An exposed β-strand poses a mixed chemical problem: its backbone needs hydrogen-bond partners, while the side chains around it range from greasy to charged. The site on this target, a YgiT-type zinc finger protein from the Microgenomates group, combined such a strand with a polar turn, a charged helix and the N-terminal segment. None of the structures or outcomes here were measured; all are computed predictions.

Target sequence: MSNPNINLCTSCGKQRIVVKTIKEYVGNSLVITTITACPDPECQSRIDVQSAKEKKFRDGMKLAAEKRLQEQKERRAEGLKKIA

Starting minibinder, 94 residues: SARRMMRRVARFAARHLRRVLRRLGYENVVVEFGADFRSVEIDAENGPPLDRPEQFQFIDESGPGLVATLVINLYGDRGRLRAQVADARVRPRQ

Predicted complex (target, then binder):
């Protein structure tokens, strides 16, 4: 219904703090990227571990999907050889 | 004009956000702003959930005497990618 309060840590509810600001120019435009984190370092560490695990899992799923697609291509190509 | 500047910075923001999302591994990325630049539609597939919200400030100073600012929050909500416009304004250059 309402948007979540993104200024609060989703794990412990504390107000997030700014930990990094990146400024870059792209053409005539300035982009400022602000990265926030939970002020409790142990809480943020648990979040970062979870995030890394999810990334690893997703990367593995992408590799598996690429392998299946490649195998399908090889089977199709082999079938064309038999017909030729 | 103010509307033209906001449209330009919104177009730039959409390109940048698509770039960011693709670097994260998302596919079929859609980023579209509403006509008043107070809302943004975001959709993307097969990427990680965002556990840390990121804020992007897009500042265009190329117009004569005016500065356009667009602020976008990018976050995860129940495993879905979400975005919101936190600020959209054109003001005189100081």
């Amino acid at each position: 219904m309402s948007n979540p309060n993104i200024n609060l840590c989703t794990s412990c509810g504390k107000q997030r703090i700014v930990v990094k600001t990146i400024k870059e120019y792209v053409g005539n435009s300035l982009v400022i990227t602000t990265i926030t984190a939970c002020p409790d370092p142990e809480c943020q560490s648990r979040i970062d571990v979870q995030s890394a695990k999810e990334k690893k899992f997703r990367d593995g799923m992408k590799l598996a999907a690429e392998k299946r697609l490649q195998e399908q291509k090889e089977r199709r190509a082999e079938g064309l050889k038999k017909i030729a | 004009s103010a509307r033209r500047m906001m449209r330009r910075v919104a177009r730039f923001a959409a390109r940048h956000l698509r770039r960011v999302l693709r670097r994260l591994g998302y596919e079929n990325v859609v980023v579209e702003f509403g006509a008043d630049f107070r809302s943004v539609e975001i959709d993307a597939e097969n990427g990680p959930p965002l556990d840390r919200p990121e804020q992007f400030q897009f500042i265009d100073e190329s117009g004569p005497g005016l500065v356009a600012t667009l602020v976008i929050n990018l976050y995860g909500d129940r495993g879905r990618l979400r975005a919101q416009v936190a600020d959209a304004r054109v003001r005189p250059r100081q």

Each variant was compared with its parent, the best design at that point. Residues belong to the binder unless marked as the target's.

Phe58Asn scored below the parent. Phe58, in the strand that paired with the target, had rested against target Val31. The variant could not be placed reliably, but a small polar amide was probably a poor substitute for a ring beside valine.

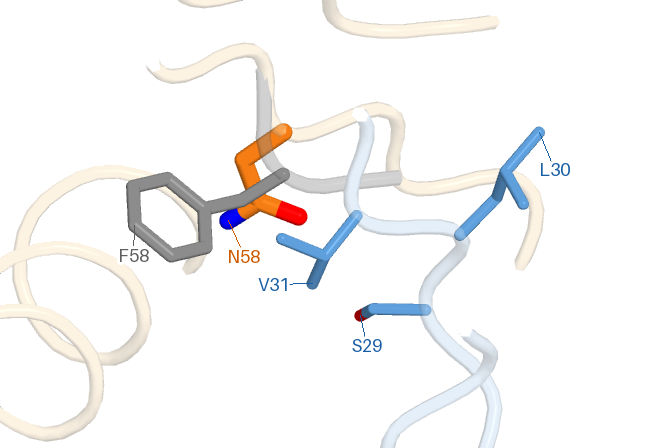
Phe58Asn near target Ser29, Leu30 and Val31, with the old side chain gray, the new one orange and target residues blue. In every panel, a dashed line is a polar contact in that particular model; a bond that most other predictions lack is treated as absent in the text.

Pro53Tyr scored level with the parent. Both loop residues lay against target Arg16. Tyrosine added backbone pairing with target Thr36, but neighboring contacts with target Gln44, Ser51 and Arg58 disappeared, perhaps cancelling the gain.

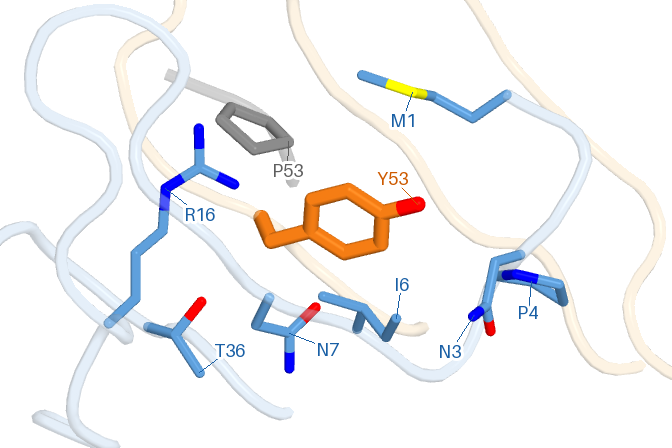
Pro53Tyr with target Arg16, Thr36 and nearby N-terminal residues.

Arg52Val made no appreciable difference. In the same loop, arginine had touched target Gln44 and formed a salt bridge with target Asp48. Valine met target Thr36 instead, apparently an even exchange in this parent.

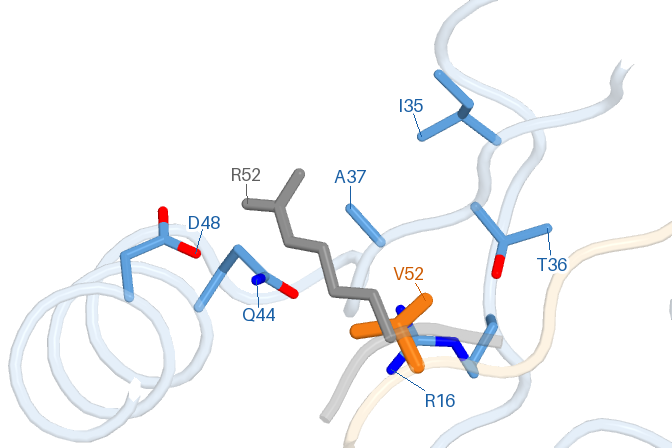
Arg52Val among target Thr36, Gln44 and Asp48.

Asn73Met also tied with the parent. Asn73, in the fourth strand, had contacted target Ile6. The variant's placement was uncertain, so contacts could not explain the tie.

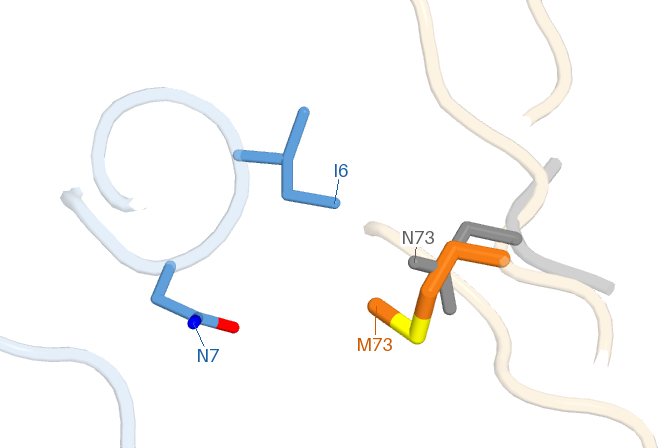
Asn73Met beside target Ile6 and Asn7.

With Gln57Tyr, the design scored about the same. Gln57 had paired with target Ile32 through the backbone, which many side chains can support, although no dependable model showed whether tyrosine did so.

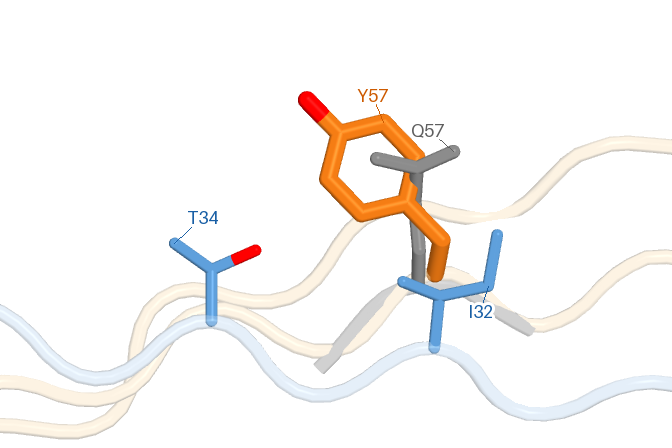
Gln57Tyr near target Ile32 and Thr34.

Phe12Asp scored above the parent and was carried forward. On the first helix, phenylalanine had covered target Val26, Ser29 and Val31. Aspartate instead hydrogen-bonded to target Ser29 and to the backbone of target Asn28 and Ser29. A short carboxylate is a good acceptor for hydroxyls and backbone amides, which plausibly suited this turn. Elsewhere, His16 shifted from target Val31 to Val26, and Pro53 gained backbone pairing with target Thr36.

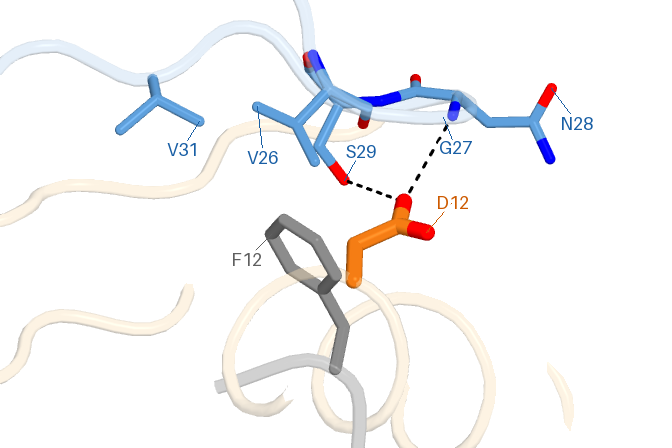
Phe12Asp at target Val26, Gly27, Asn28 and Ser29.

Pro49Lys scored on a par with the new parent. The loop proline had leaned on target Ser51, whereas lysine only grazed target Glu54 and Arg58, forming no salt bridge.

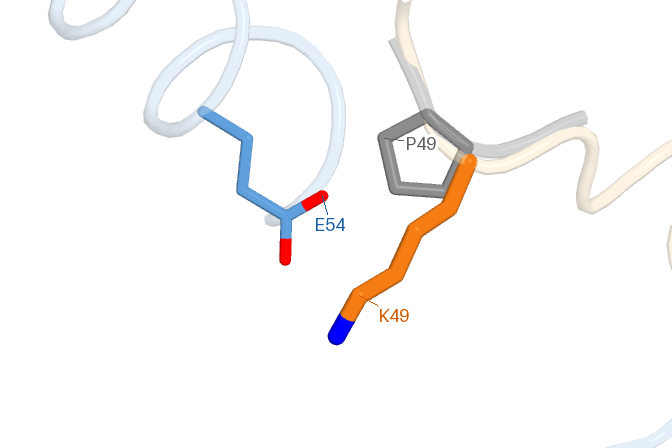
Pro49Lys near target Glu54, with the old binder laid onto the new pose.

Val9Leu+Gln57Arg left the ranking unchanged. Position 9 remained at the fringe of target Ser29, and Arg57 kept the backbone pairing with target Ile32. His16 regained target Val31, while Asp12 lost its bonds to the turn's backbone without evident cost.

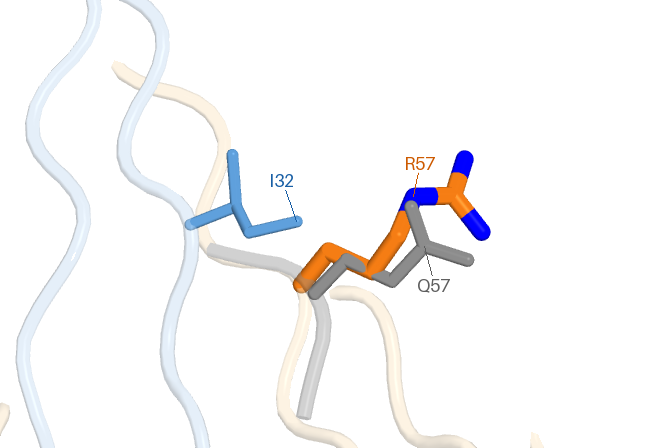
Gln57Arg opposite target Ile32.

Phe56Glu+Asp60Glu matched the parent. Phe56 had spanned target Val31 and Thr33, and glutamate retained only the threonine, perhaps through its methylene groups. Either acid at position 60 lay against target Asn28.

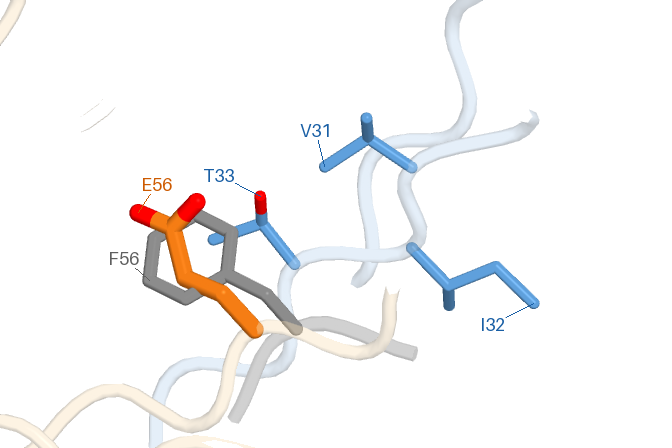
Phe56Glu alongside target Val31, Ile32 and Thr33.

Asp51Pro scored above the parent and replaced it. Aspartate had touched target Ile47 and hydrogen-bonded to target Ser51, but sat close to the like charge of target Asp48. Proline rested against target Ser51 and made a backbone hydrogen bond to target Gln44. Relief of charge repulsion was a likely contributor, and proline may also have stiffened the loop.

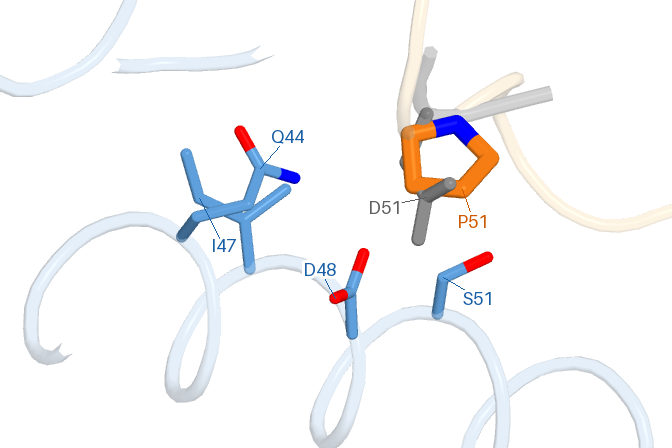
Asp51Pro facing target Gln44, Ile47, Asp48 and Ser51.

Val9Leu, this time alone, scored even with the parent. Both side chains merely brushed target Ser29. Asp12 again lost its bonds to the backbone of target Asn28 and Ser29, suggesting that those bonds alone did not account for its benefit.

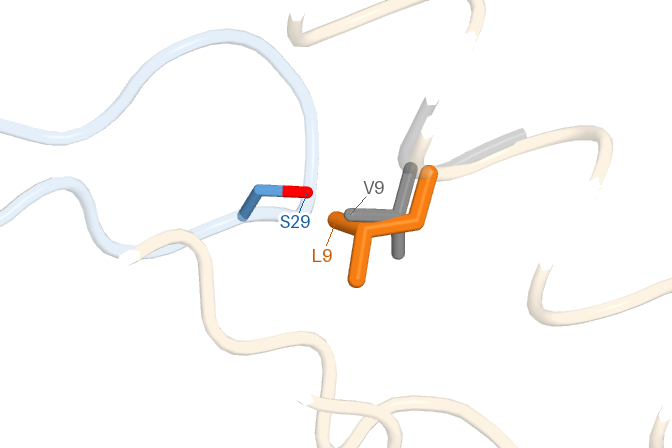
Val9Leu near target Ser29.

Val9Arg+Phe58Trp scored far below the parent. Val9 had been peripheral, while Phe58 had sat against target Ser29 and Val31. No trustworthy arrangement emerged for the variant. The larger ring may have crowded the strand, or arginine may have disturbed the helix, but neither mutation was tested alone.

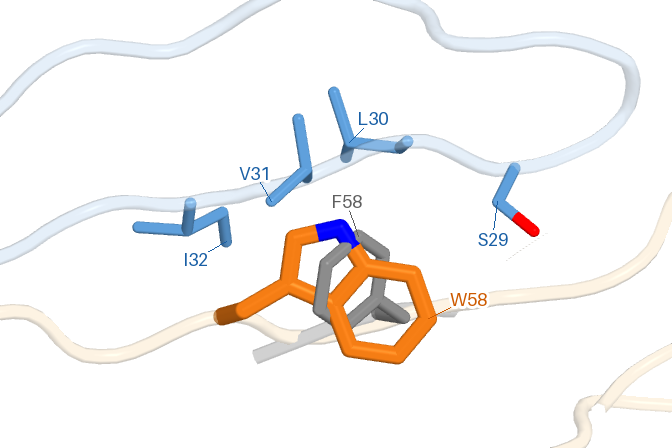
Phe58Trp near target Ser29 through Ile32, with the variant laid onto the parent's pose.

Gly76Asp+Gln84Glu scored above the parent, and both mutations were kept. Neither position had made steady contact before. Glu84, in the fifth strand, now hydrogen-bonded to target Asn3 and lay against target Ile6, while Asp76 only skimmed target Asn5 and Thr10. Tyr75 also gained a hydrogen bond to target Asn3 and contact with target Asn5. Together, the mutations seemed to engage the target's amide-rich N-terminus more fully.

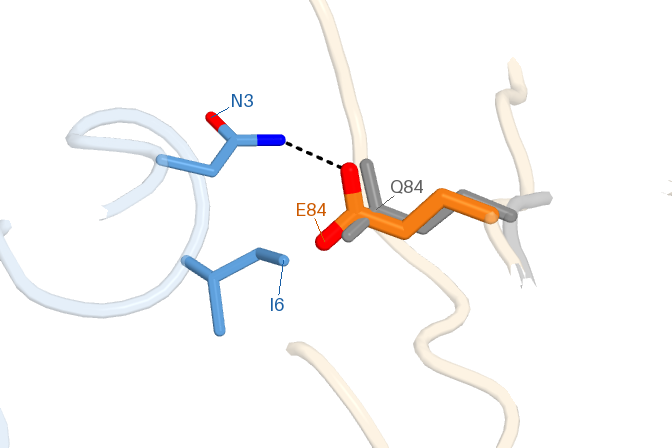
Gln84Glu beside target Asn3 and Ile6.

Arg52Leu scored far below this parent. Leucine preserved the nonpolar contacts with target Ile35 and Ala37 but gave up target Gln44 and the salt bridge to target Asp48. The distant Asp12 lost contacts too. Since valine had been tolerated earlier, charge loss alone was an incomplete explanation. Arginine may have mattered more in the loop containing Pro51, or leucine's shape may have fitted poorly.

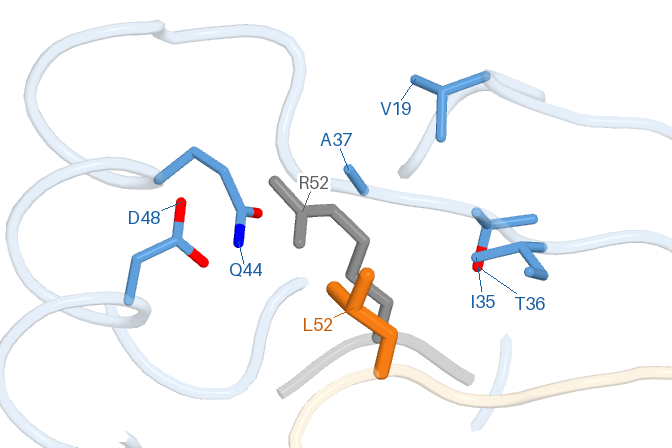
Arg52Leu among target Ile35, Ala37, Gln44 and Asp48.

For Asp77Phe, the result was a tie. A hydrogen bond to target Asn5 became a packing contact with the same residue, and Tyr75 lost its packing against target Asn3. This fourth-strand position apparently accepted either chemistry.

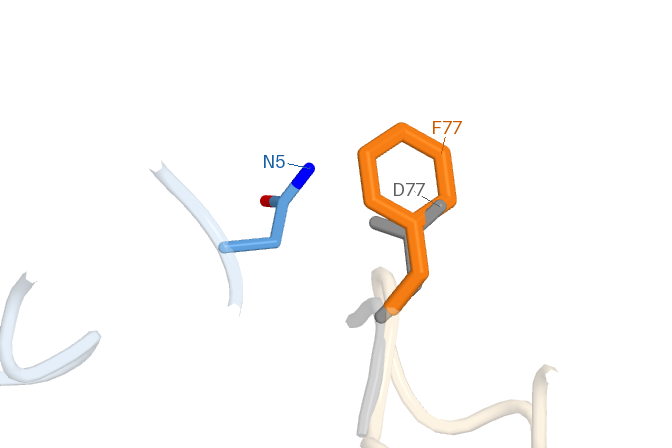
Asp77Phe next to target Asn5.

His16Arg+Glu84Gln scored below the parent. Position 16 traded contact with target Val26 for a salt bridge to target Glu24, and Asp12 loosened its hold on the turn. Gln84 lost the hydrogen bond to target Asn3 and the contact with target Ile6. Either mutation could have been responsible, and the new salt bridge did not compensate.

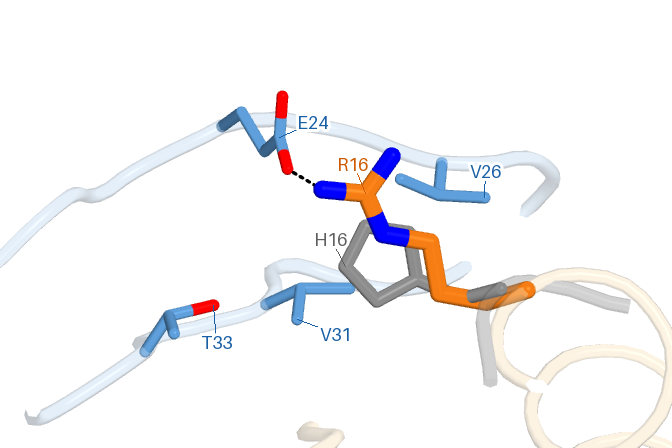
His16Arg with target Glu24, Val26, Val31 and Thr33.

Glu84Gly scored far below the parent. It removed the side chain that had reached target Asn3 and Ile6, and the complex could no longer be modelled with confidence. This supported a role for Glu84, although glycine can also destabilize a strand.

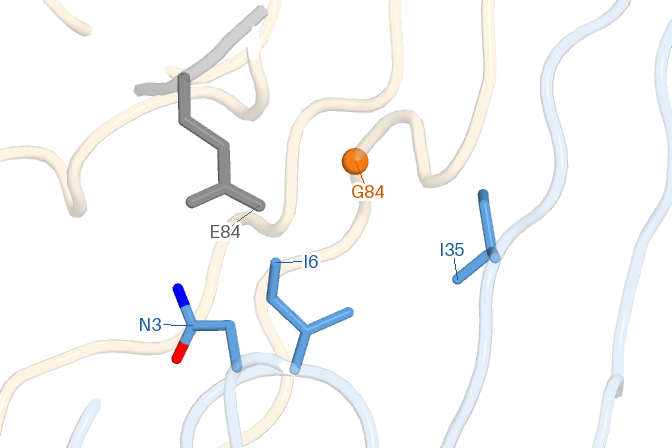
Glu84Gly near target Asn3, Ile6 and Ile35, with the variant laid onto the parent's pose.

Phe56Val scored below the parent. The ring had covered target Val31 and Thr33, which valine scarcely reached. Asp12 and Phe58 lost packing around the turn, although Arg19 gained a salt bridge to target Glu24. Because glutamate had been tolerated in an earlier double mutant, reach probably mattered more here than aromaticity.

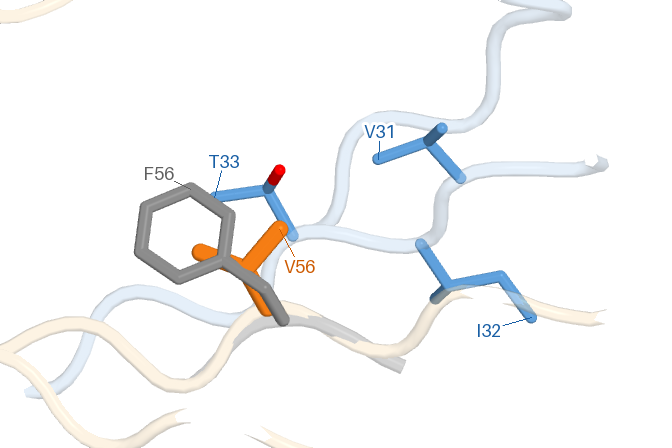
Phe56Val alongside target Val31, Ile32 and Thr33.

The best design overall was Phe12Asp+Asp51Pro+Gly76Asp+Gln84Glu. It scored far above the start, and its interface was predicted with confidence.

Final sequence: SARRMMRRVARDAARHLRRVLRRLGYENVVVEFGADFRSVEIDAENGPPLPRPEQFQFIDESGPGLVATLVINLYDDRGRLRAEVADARVRPRQ

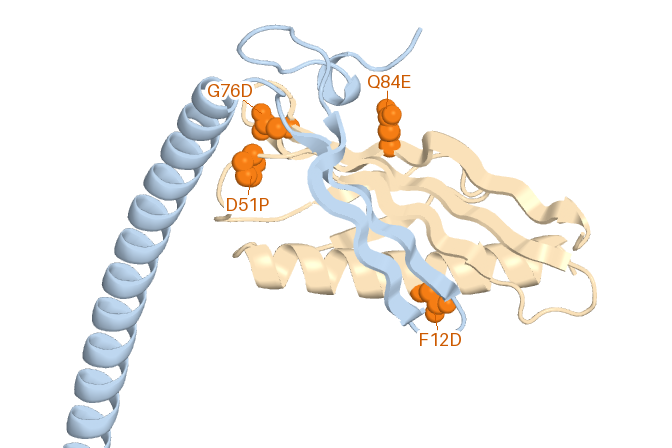
The final complex, with the target pale blue, the binder pale orange and side chains that differ from the start as orange spheres.

For this target, the predictions favored a strand pairing through the backbones of Gln55, Gln57 and Ile59 with target Thr34, Ile32 and Leu30. Along it, they preferred phenylalanine at 58 and a side chain at 56 long enough to reach target Thr33. Around that core, they favored aspartate at 12 against the target's turn, proline at 51 and arginine at 52 near target Asp48, and glutamate at 84, introduced with Asp76, joining Tyr75 at the target's N-terminus.

The same predictions argued against asparagine at 58, valine at 56, aspartate at 51, leucine at 52 and glycine at 84, as well as the pairs Val9Arg+Phe58Trp and His16Arg+Glu84Gln. Positions 49, 53, 57, 73 and 77 tolerated the substitutions tried, without any predicted gain.